The target is a DUF1292 domain-containing protein from the Terrabacteria group.

Target sequence: MSLKTNTIISLENNEKYVVLNETMYGGVKYFLVMGVDENKDIIPTNVAIVEEIIDGKDTYVDRVKDPELIIILTRILKSQI

Starting minibinder sequence: SNYAPFARRVLRMFQGLLRRLRKRVAAEKGISEEEAEKVATEEQKEAVLLEAASMISKEGLIEILDHLEDMARDELGLQ

Here is the predicted structure of the unmutated complex.
Amino acid sequence: MSLKTNTIISLENNEKYVVLNETMYGGVKYFLVMGVDENKDIIPTNVAIVEEIIDGKDTYVDRVKDPELIIILTRILKSQI
Amino acid sequence: SNYAPFARRVLRMFQGLLRRLRKRVAAEKGISEEEAEKVATEEQKEAVLLEAASMISKEGLIEILDHLEDMARDELGLQ
């Protein structure tokens, strides 16, 4: 099942993120996310772009680490606003 | 641009949104903000966070994205 904006997702080590925006690039969905603590307060220095990965029935996310891809995605996301 | 001040402004805006929404929830329940925090379920806290996230301005989103782009450019040695 594909993830949507306006959700909270979990990554490794029980880190939680709120989805702020999304885009498609090269047929892949990406999310702009911001970290959230256990009390549902934001962690403002913990922002990232994550890739949605669909593997059969499973859907998970992985942090985009490639700086060239991050620049592309941030520019696409800004253009949508 | 200086990305630390931009991140700080976005932080203040988001925290301001959360504070206003928490005040509204407490008022709707007829209790203080302190008491509302003590009795809030995880689902209720999550709903407030999601509403705040949906209320972030276009300018705030752009500042967040500028920060990420700046970090990526720094990693590549581009400035």
């Amino acid at each position: 099942m594909s993830l949507k904006t306006n959700t909270i997702i979990s990554l490794e080590n029980n880190e939680k993120y709120v989805v702020l925006n999304e885009t498609m690039y090269g047929g892949v969905k990406y999310f702009l996310v911001m970290g959230v603590d256990e009390n549902k307060d934001i962690i403002p220095t913990n922002v990232a772009i994550v890739e949605e990965i669909i593997d059969g029935k499973d859907t998970y996310v992985d942090r985009v680490k490639d700086p060239e891809l991050i620049i592309i995605l941030t520019r696409i996301l800004k253009s949508q606003i | 641009s200086n990305y630390a001040p931009f991140a700080r402004r976005v932080l203040r805006m988001f925290q301001g949104l959360l504070r206003r929404l928490r005040k509204r929830v407490a008022a709707e329940k007829g209790i203080s903000e302190e008491e509302a925090e003590k009795v809030a379920t995880e689902e209720q806290k999550e709903a407030v966070l999601l509403e705040a996230a949906s209320m972030i301005s276009k300018e705030g989103l752009i500042e967040i994205l500028d920060h990420l782009e700046d970090m990526a450019r720094d990693e590549l040695g581009l400035q």

All structures and binding effects described here are computed predictions, and none has been measured.

## Variant 1

What would you expect from L18->R in the binder's first helix?

Result: Expect stronger binding. Binder L18 only grazes target D41, whereas arginine forms a salt bridge with it. Binder R22 gives up its own bridge to D41, and binder F6 gains contact with target V47. Position 18 may simply be the better place from which to offer this aspartate a positive charge. The variant becomes the parent, the best design so far, on which further substitutions are made.

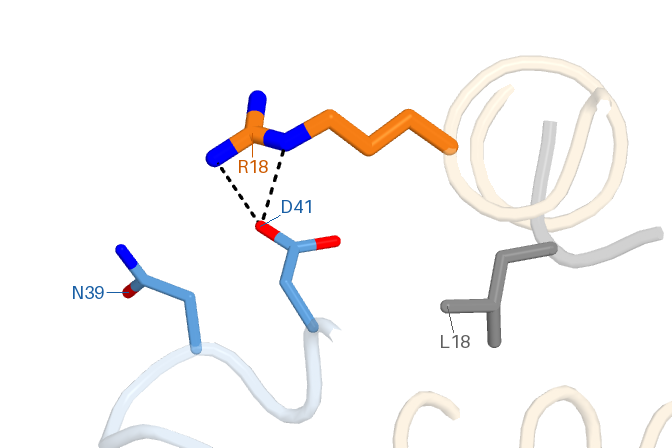
L18->R near target N39 and D41, with the old binder laid onto the new pose, the old side chain gray, the new one orange and target residues blue. The close-ups each come from a single predicted structure, whose polar contacts are dashed; the text follows the consensus of the predictions, so the two can differ.

## Variant 2

What does L49->Y + A72->Y do to the interaction with the target?

Result: Nothing notable; the predicted interaction holds. In the binder's third helix, Y49 keeps the leucine's contacts with target I8, V36 and K40, trades I42 for D41, and hydrogen-bonds to the K40 backbone. In the fourth helix, Y72 still rests on target P67 and I70 but loses I71. Gains and losses may cancel, and the parent stays.

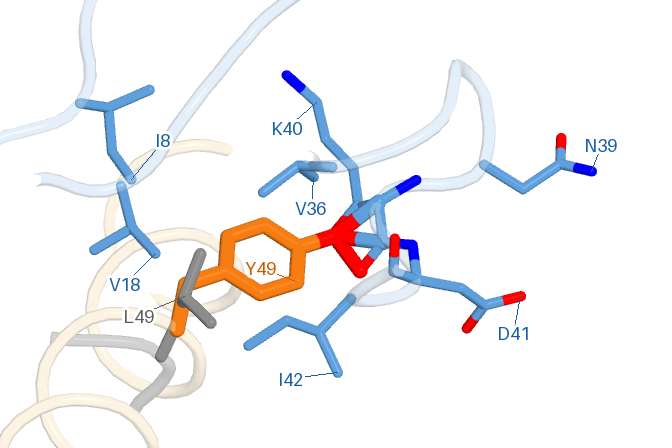
L49->Y among target I8, V18, V36, N39, K40, D41 and I42.

## Variant 3

Is Y3->D + L68->Q positive, negative or null for affinity?

Result: Positive, by prediction. Near the binder's N-terminus, Y3 lies against target T45, while aspartate finds no lasting partner. In the fourth helix, L68 touches target V47, A48, I49 and T74, and glutamine keeps only V47. These local losses do not explain the gain. New hydrogen bonds elsewhere might, from binder R18 to the target K40 backbone and from binder K45 to target N39. Neither substitution can be credited alone, and both pass into the new parent.

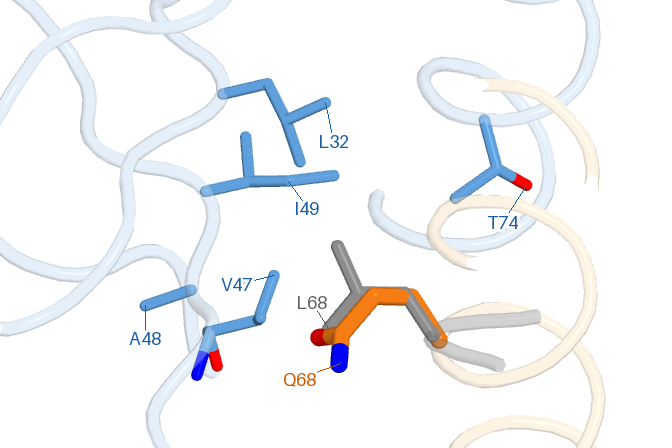
L68->Q beside target L32, V47, A48, I49 and T74.

## Variant 4

How would you characterise the effect of L49->V on binding?

Result: Neutral: modelled binding is about the same. The binder's valine keeps the contacts with target I8, V36, K40 and I42 and adds V18. This largely hydrophobic patch seems about as well served by the smaller branched side chain as by leucine. The parent is retained.

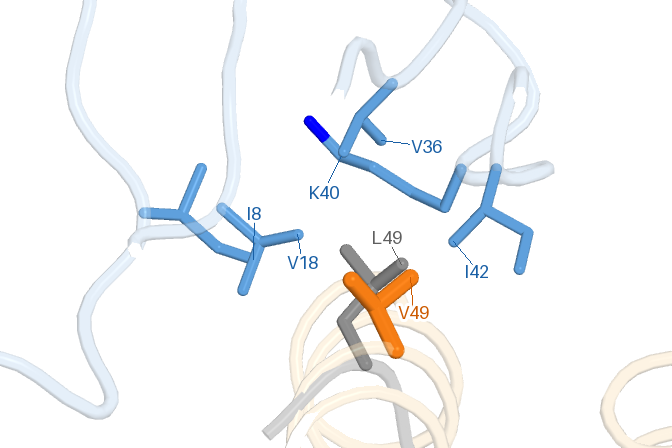
L49->V among target I8, V18, V36, K40 and I42.

## Variant 5

What consequence do you predict from A72->Y for target engagement?

Result: Probably no change in predicted engagement. Tyrosine meets the same target residues as alanine, P67, I70 and I71, while binder I64 loses touch with target L32. There appears to be room for a ring against this target helix but little reward for it, so the parent keeps A72.

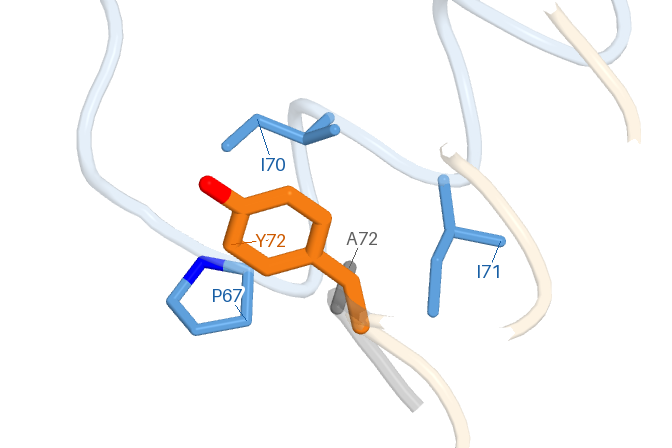
A72->Y against target P67, I70 and I71.

## Variant 6

Would you expect E46->R + R73->K to loosen the binder's hold?

Result: No, the computed hold is essentially unchanged. Despite the charge reversal, position 46 in the binder's third helix still lies against target I8 and K40. In the fourth helix, K73 keeps the contact with target I71 and sits near the like charge of target R75. Target K40 loses its backbone hydrogen bond from binder R18 and its contact with binder L49, at no evident net cost. Neither substitution is kept.

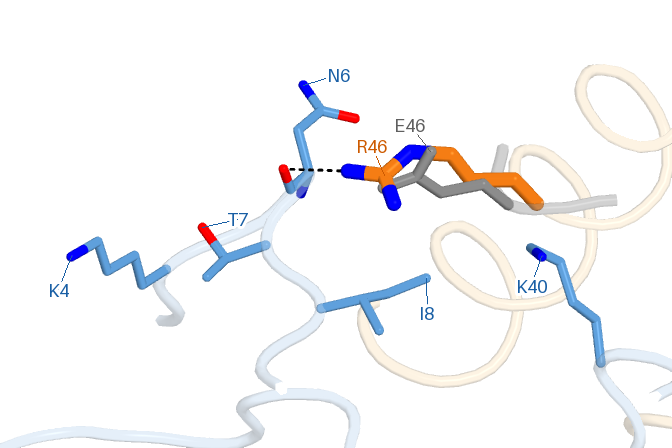
E46->R near target K4, N6, T7, I8 and K40.

## Variant 7

What would you expect if L49->F + K58->R were applied to the binder?

Result: Expect weaker binding. Binder F49 keeps the leucine's partners and adds target V18, and position 58 in the fourth helix still touches target I81. Nearby, however, binder E42 loses its salt bridge to target K40, binder K45 its hydrogen bond to target N39, and binder F14 its contact with target D41. The ring may nudge this target loop, although tyrosine was tolerated in variant 2 and R58 could share the blame. The parent stays.

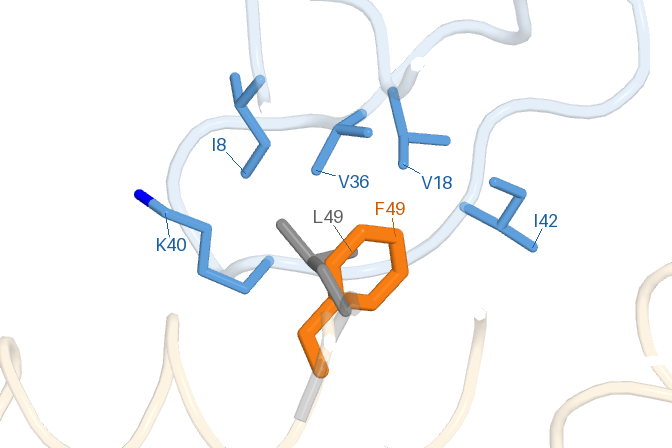
L49->F among target I8, V18, V36, K40 and I42.

## Variant 8

What does E75->I do to the interaction with the target?

Result: It greatly loosens the predicted interaction. Near the end of the binder's fourth helix, both glutamate and isoleucine rest on target P67, so the contacts leave the drop unexplained. One possibility is that this position prefers a charged, helix-friendly residue to a hydrophobic, beta-branched one. The parent keeps E75.

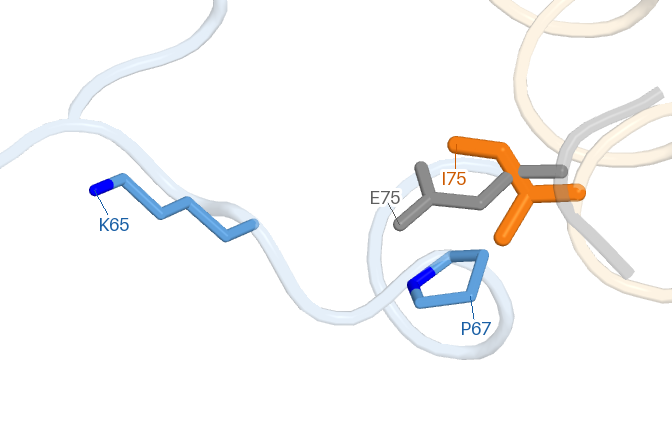
E75->I beside target K65 and P67.

## Variant 9

Would you rate I64->T + E69->R as positive, negative or null for affinity?

Result: Negative, as modelled. Both positions lie in the binder's fourth helix. E69 forms salt bridges with target R75 and K78, and arginine forfeits them while bringing a positive charge close to K78. Binder T64 keeps the isoleucine's contact with target V47 but loses L32. The charge reversal is a plausible cause, though its effect cannot be separated from the thinner hydrophobic packing. Both substitutions are dropped.

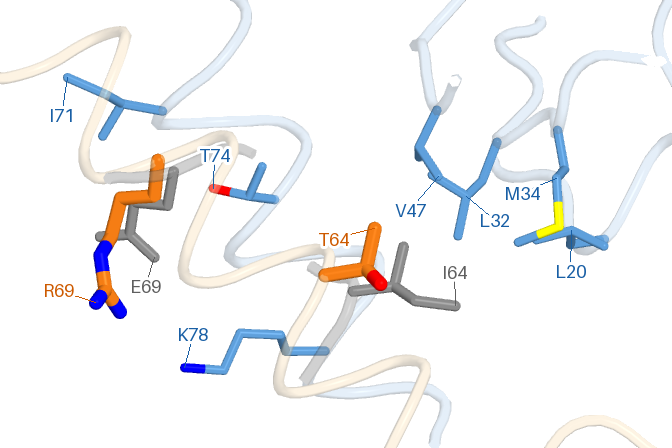
I64->T + E69->R with target L20, L32, M34, V47, I71, T74 and K78.

## Variant 10

How would you characterise the effect of V10->M + R18->Y on binding?

Result: Unfavourable: predicted binding suffers. In the binder's first helix, M10 keeps the contact with target P44 and also reaches M34. Binder R18 has a salt bridge to target D41 and hydrogen bonds to the N39 and K40 backbone, whereas tyrosine merely brushes K40. Losing that polar network probably outweighs anything methionine adds, although neither substitution is tested alone. The parent is unchanged.

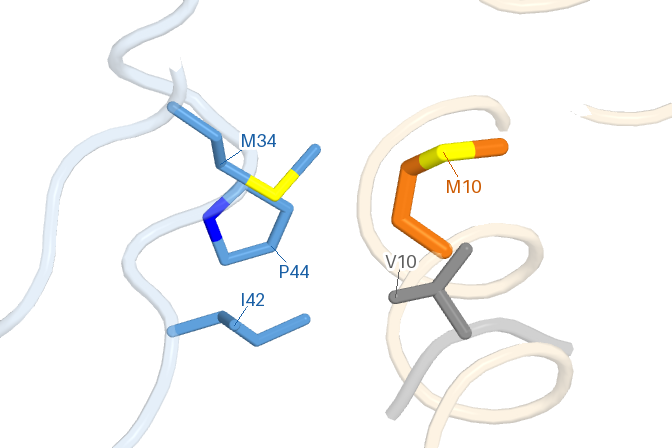
V10->M near target M34, I42 and P44.

## Variant 11

What do you predict F14->I does to target engagement?

Result: Much weaker engagement is predicted. In the binder's first helix, F14 spans target D41 and I42, while isoleucine reaches only I42. Neighbouring contacts shift too: binder V10 moves from target P44 to I42, and binder R18 loses its hydrogen bond to the target K40 backbone while gaining one to N39. The broad, flat ring seems to seat the helix against this loop in a way isoleucine cannot. F14 stays.

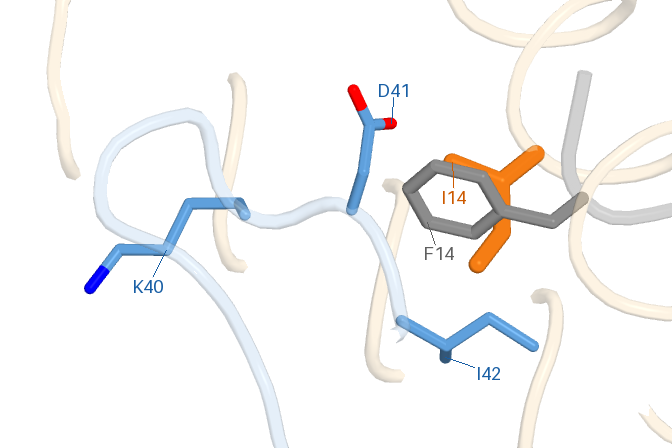
F14->I against target K40, D41 and I42.

## Variant 12

Would you expect R18->Y + Q68->E to loosen the binder's hold?

Result: Yes, the modelled hold loosens sharply. Binder Y18 makes no lasting contact, so the arginine's links to target N39, K40 and D41 vanish. Binder E68 still touches target V47, but places a charge against a hydrophobic side chain, which may add a desolvation cost. Both variants carrying Y18 fare worse, which suggests that the arginine matters without isolating its share. Neither substitution is carried forward.

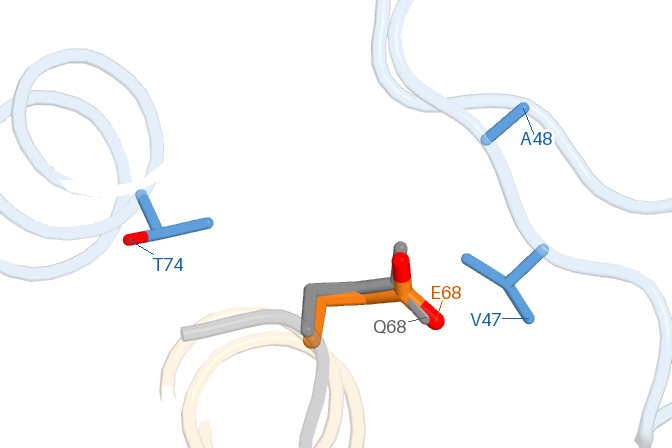
Q68->E beside target V47, A48 and T74.

## Variant 13

What would you expect if L65->E were applied to the binder?

Result: Expect far weaker binding. From the binder's fourth helix, L65 nestles among target L32, T74, L77 and K78, and glutamate holds on to none of them. Farther away, binder E42, E46 and L49 all lose touch with target K40. A carboxylate is probably too costly to bury at this largely nonpolar spot, and the wider pose seems to be disturbed as a result. The parent keeps L65.

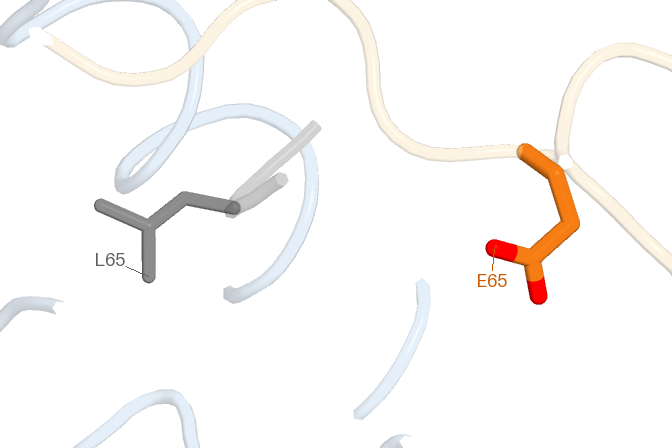
L65->E with the old binder laid onto the new pose and no target residue close enough to be drawn.

## Variant 14

What does L49->I + L50->V do to the interaction with the target?

Result: Little; the computed interaction holds. In the binder's third helix, I49 gains target V18 and loses I42, while V50 keeps target I8 and trades T7 for N6. The hydrogen bond from binder K45 to target N39 also goes. This face of the target's strands appears to accept various aliphatic shapes. The parent stays.

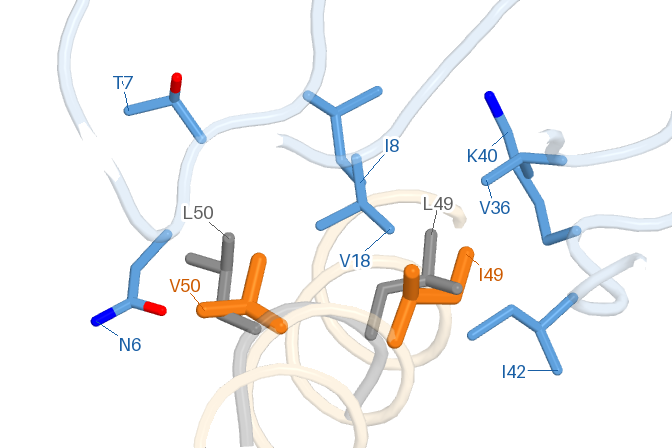
L49->I + L50->V with target N6, T7, I8, V18, V36, K40 and I42.

## Variant 15

Is D3->Y + L49->V positive, negative or null for affinity?

Result: Positive, according to the prediction. Binder D3 has no stable partner, whereas the restored tyrosine hydrogen-bonds to the backbone of target P44. Binder V49 again adds target V18, and binder Q68 gains target A48. Because L49->V alone was neutral on the same parent, the tyrosine probably supplies the gain, perhaps with the valine's help. Its value may depend on context, since variant 3 improved while removing it. Both substitutions enter the new parent.

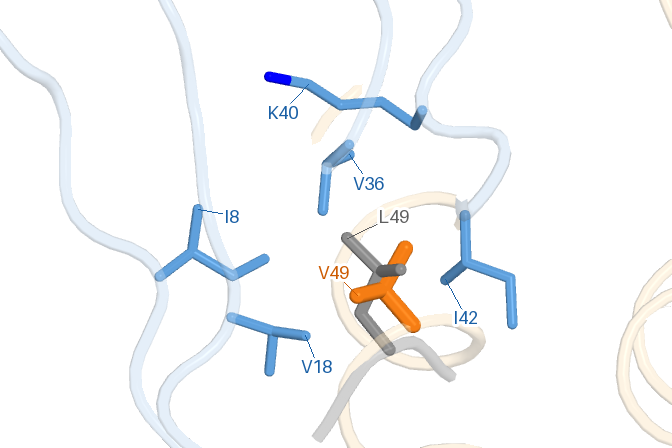
L49->V with target I8, V18, V36, K40 and I42.

## Variant 16

How would you characterise the effect of K38->E + Q68->L on binding?

Result: Neutral: predicted binding hardly moves. Position 38, in the binder's second helix, has no persistent target contact with either charge. Binder L68 touches target V47 and A48 just as glutamine does, which cautions against crediting glutamine for the gain in variant 3. The parent is retained.

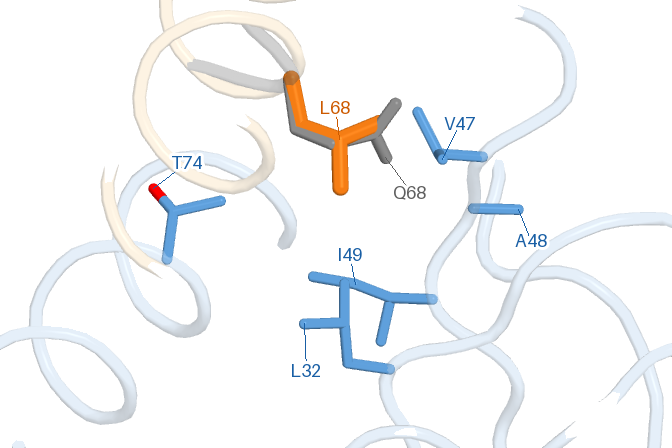
Q68->L beside target L32, V47, A48, I49 and T74.

## What the predictions favour

The best design overall is variant 15, which differs from the start by L18->R + L49->V + L68->Q. It ranks far above the starting binder, and its interface is predicted with confidence.

Final sequence: SNYAPFARRVLRMFQGLRRRLRKRVAAEKGISEEEAEKVATEEQKEAVVLEAASMISKEGLIEILDHQEDMARDELGLQ

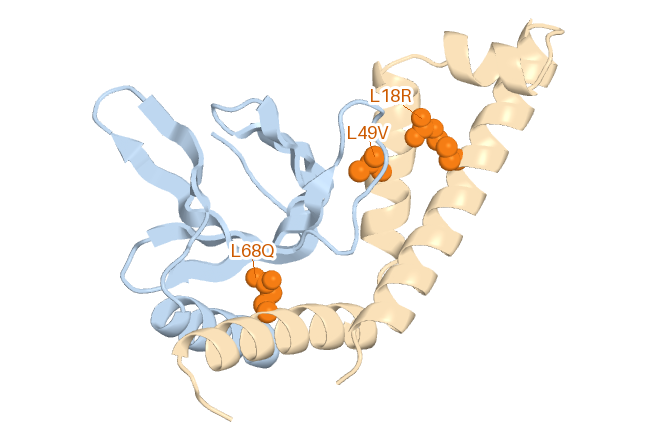
The final complex, with the target pale blue, the binder pale orange and side chains that differ from the start shown as orange spheres.

Along the target loop from N39 to P44, the predictions favour arginine at binder position 18, pairing with target D41 and the neighbouring backbone, and phenylalanine at binder position 14, lying across target D41 and I42. Binder Y3 appears useful when it can hydrogen-bond to the target P44 backbone.

Along the target's helix, they favour a hydrophobic side chain such as leucine at binder position 65. Glutamate suits binder position 69, opposite target R75 and K78, though the evidence comes from a paired substitution. Glutamate also far outranks isoleucine at binder position 75, for unclear reasons.

Against the target's strands, aliphatic side chains serve at binder positions 49 and 50, and either glutamine or leucine at 68. Binder positions 38, 46, 72 and 73 tolerate the substitutions tried, without gain.

The clearest things to avoid in the binder are a negative charge at 65 and isoleucine at 14 or 75. Paired substitutions also argue, less firmly, against tyrosine at 18, phenylalanine at 49, glutamate at 68 and a positive charge at 69.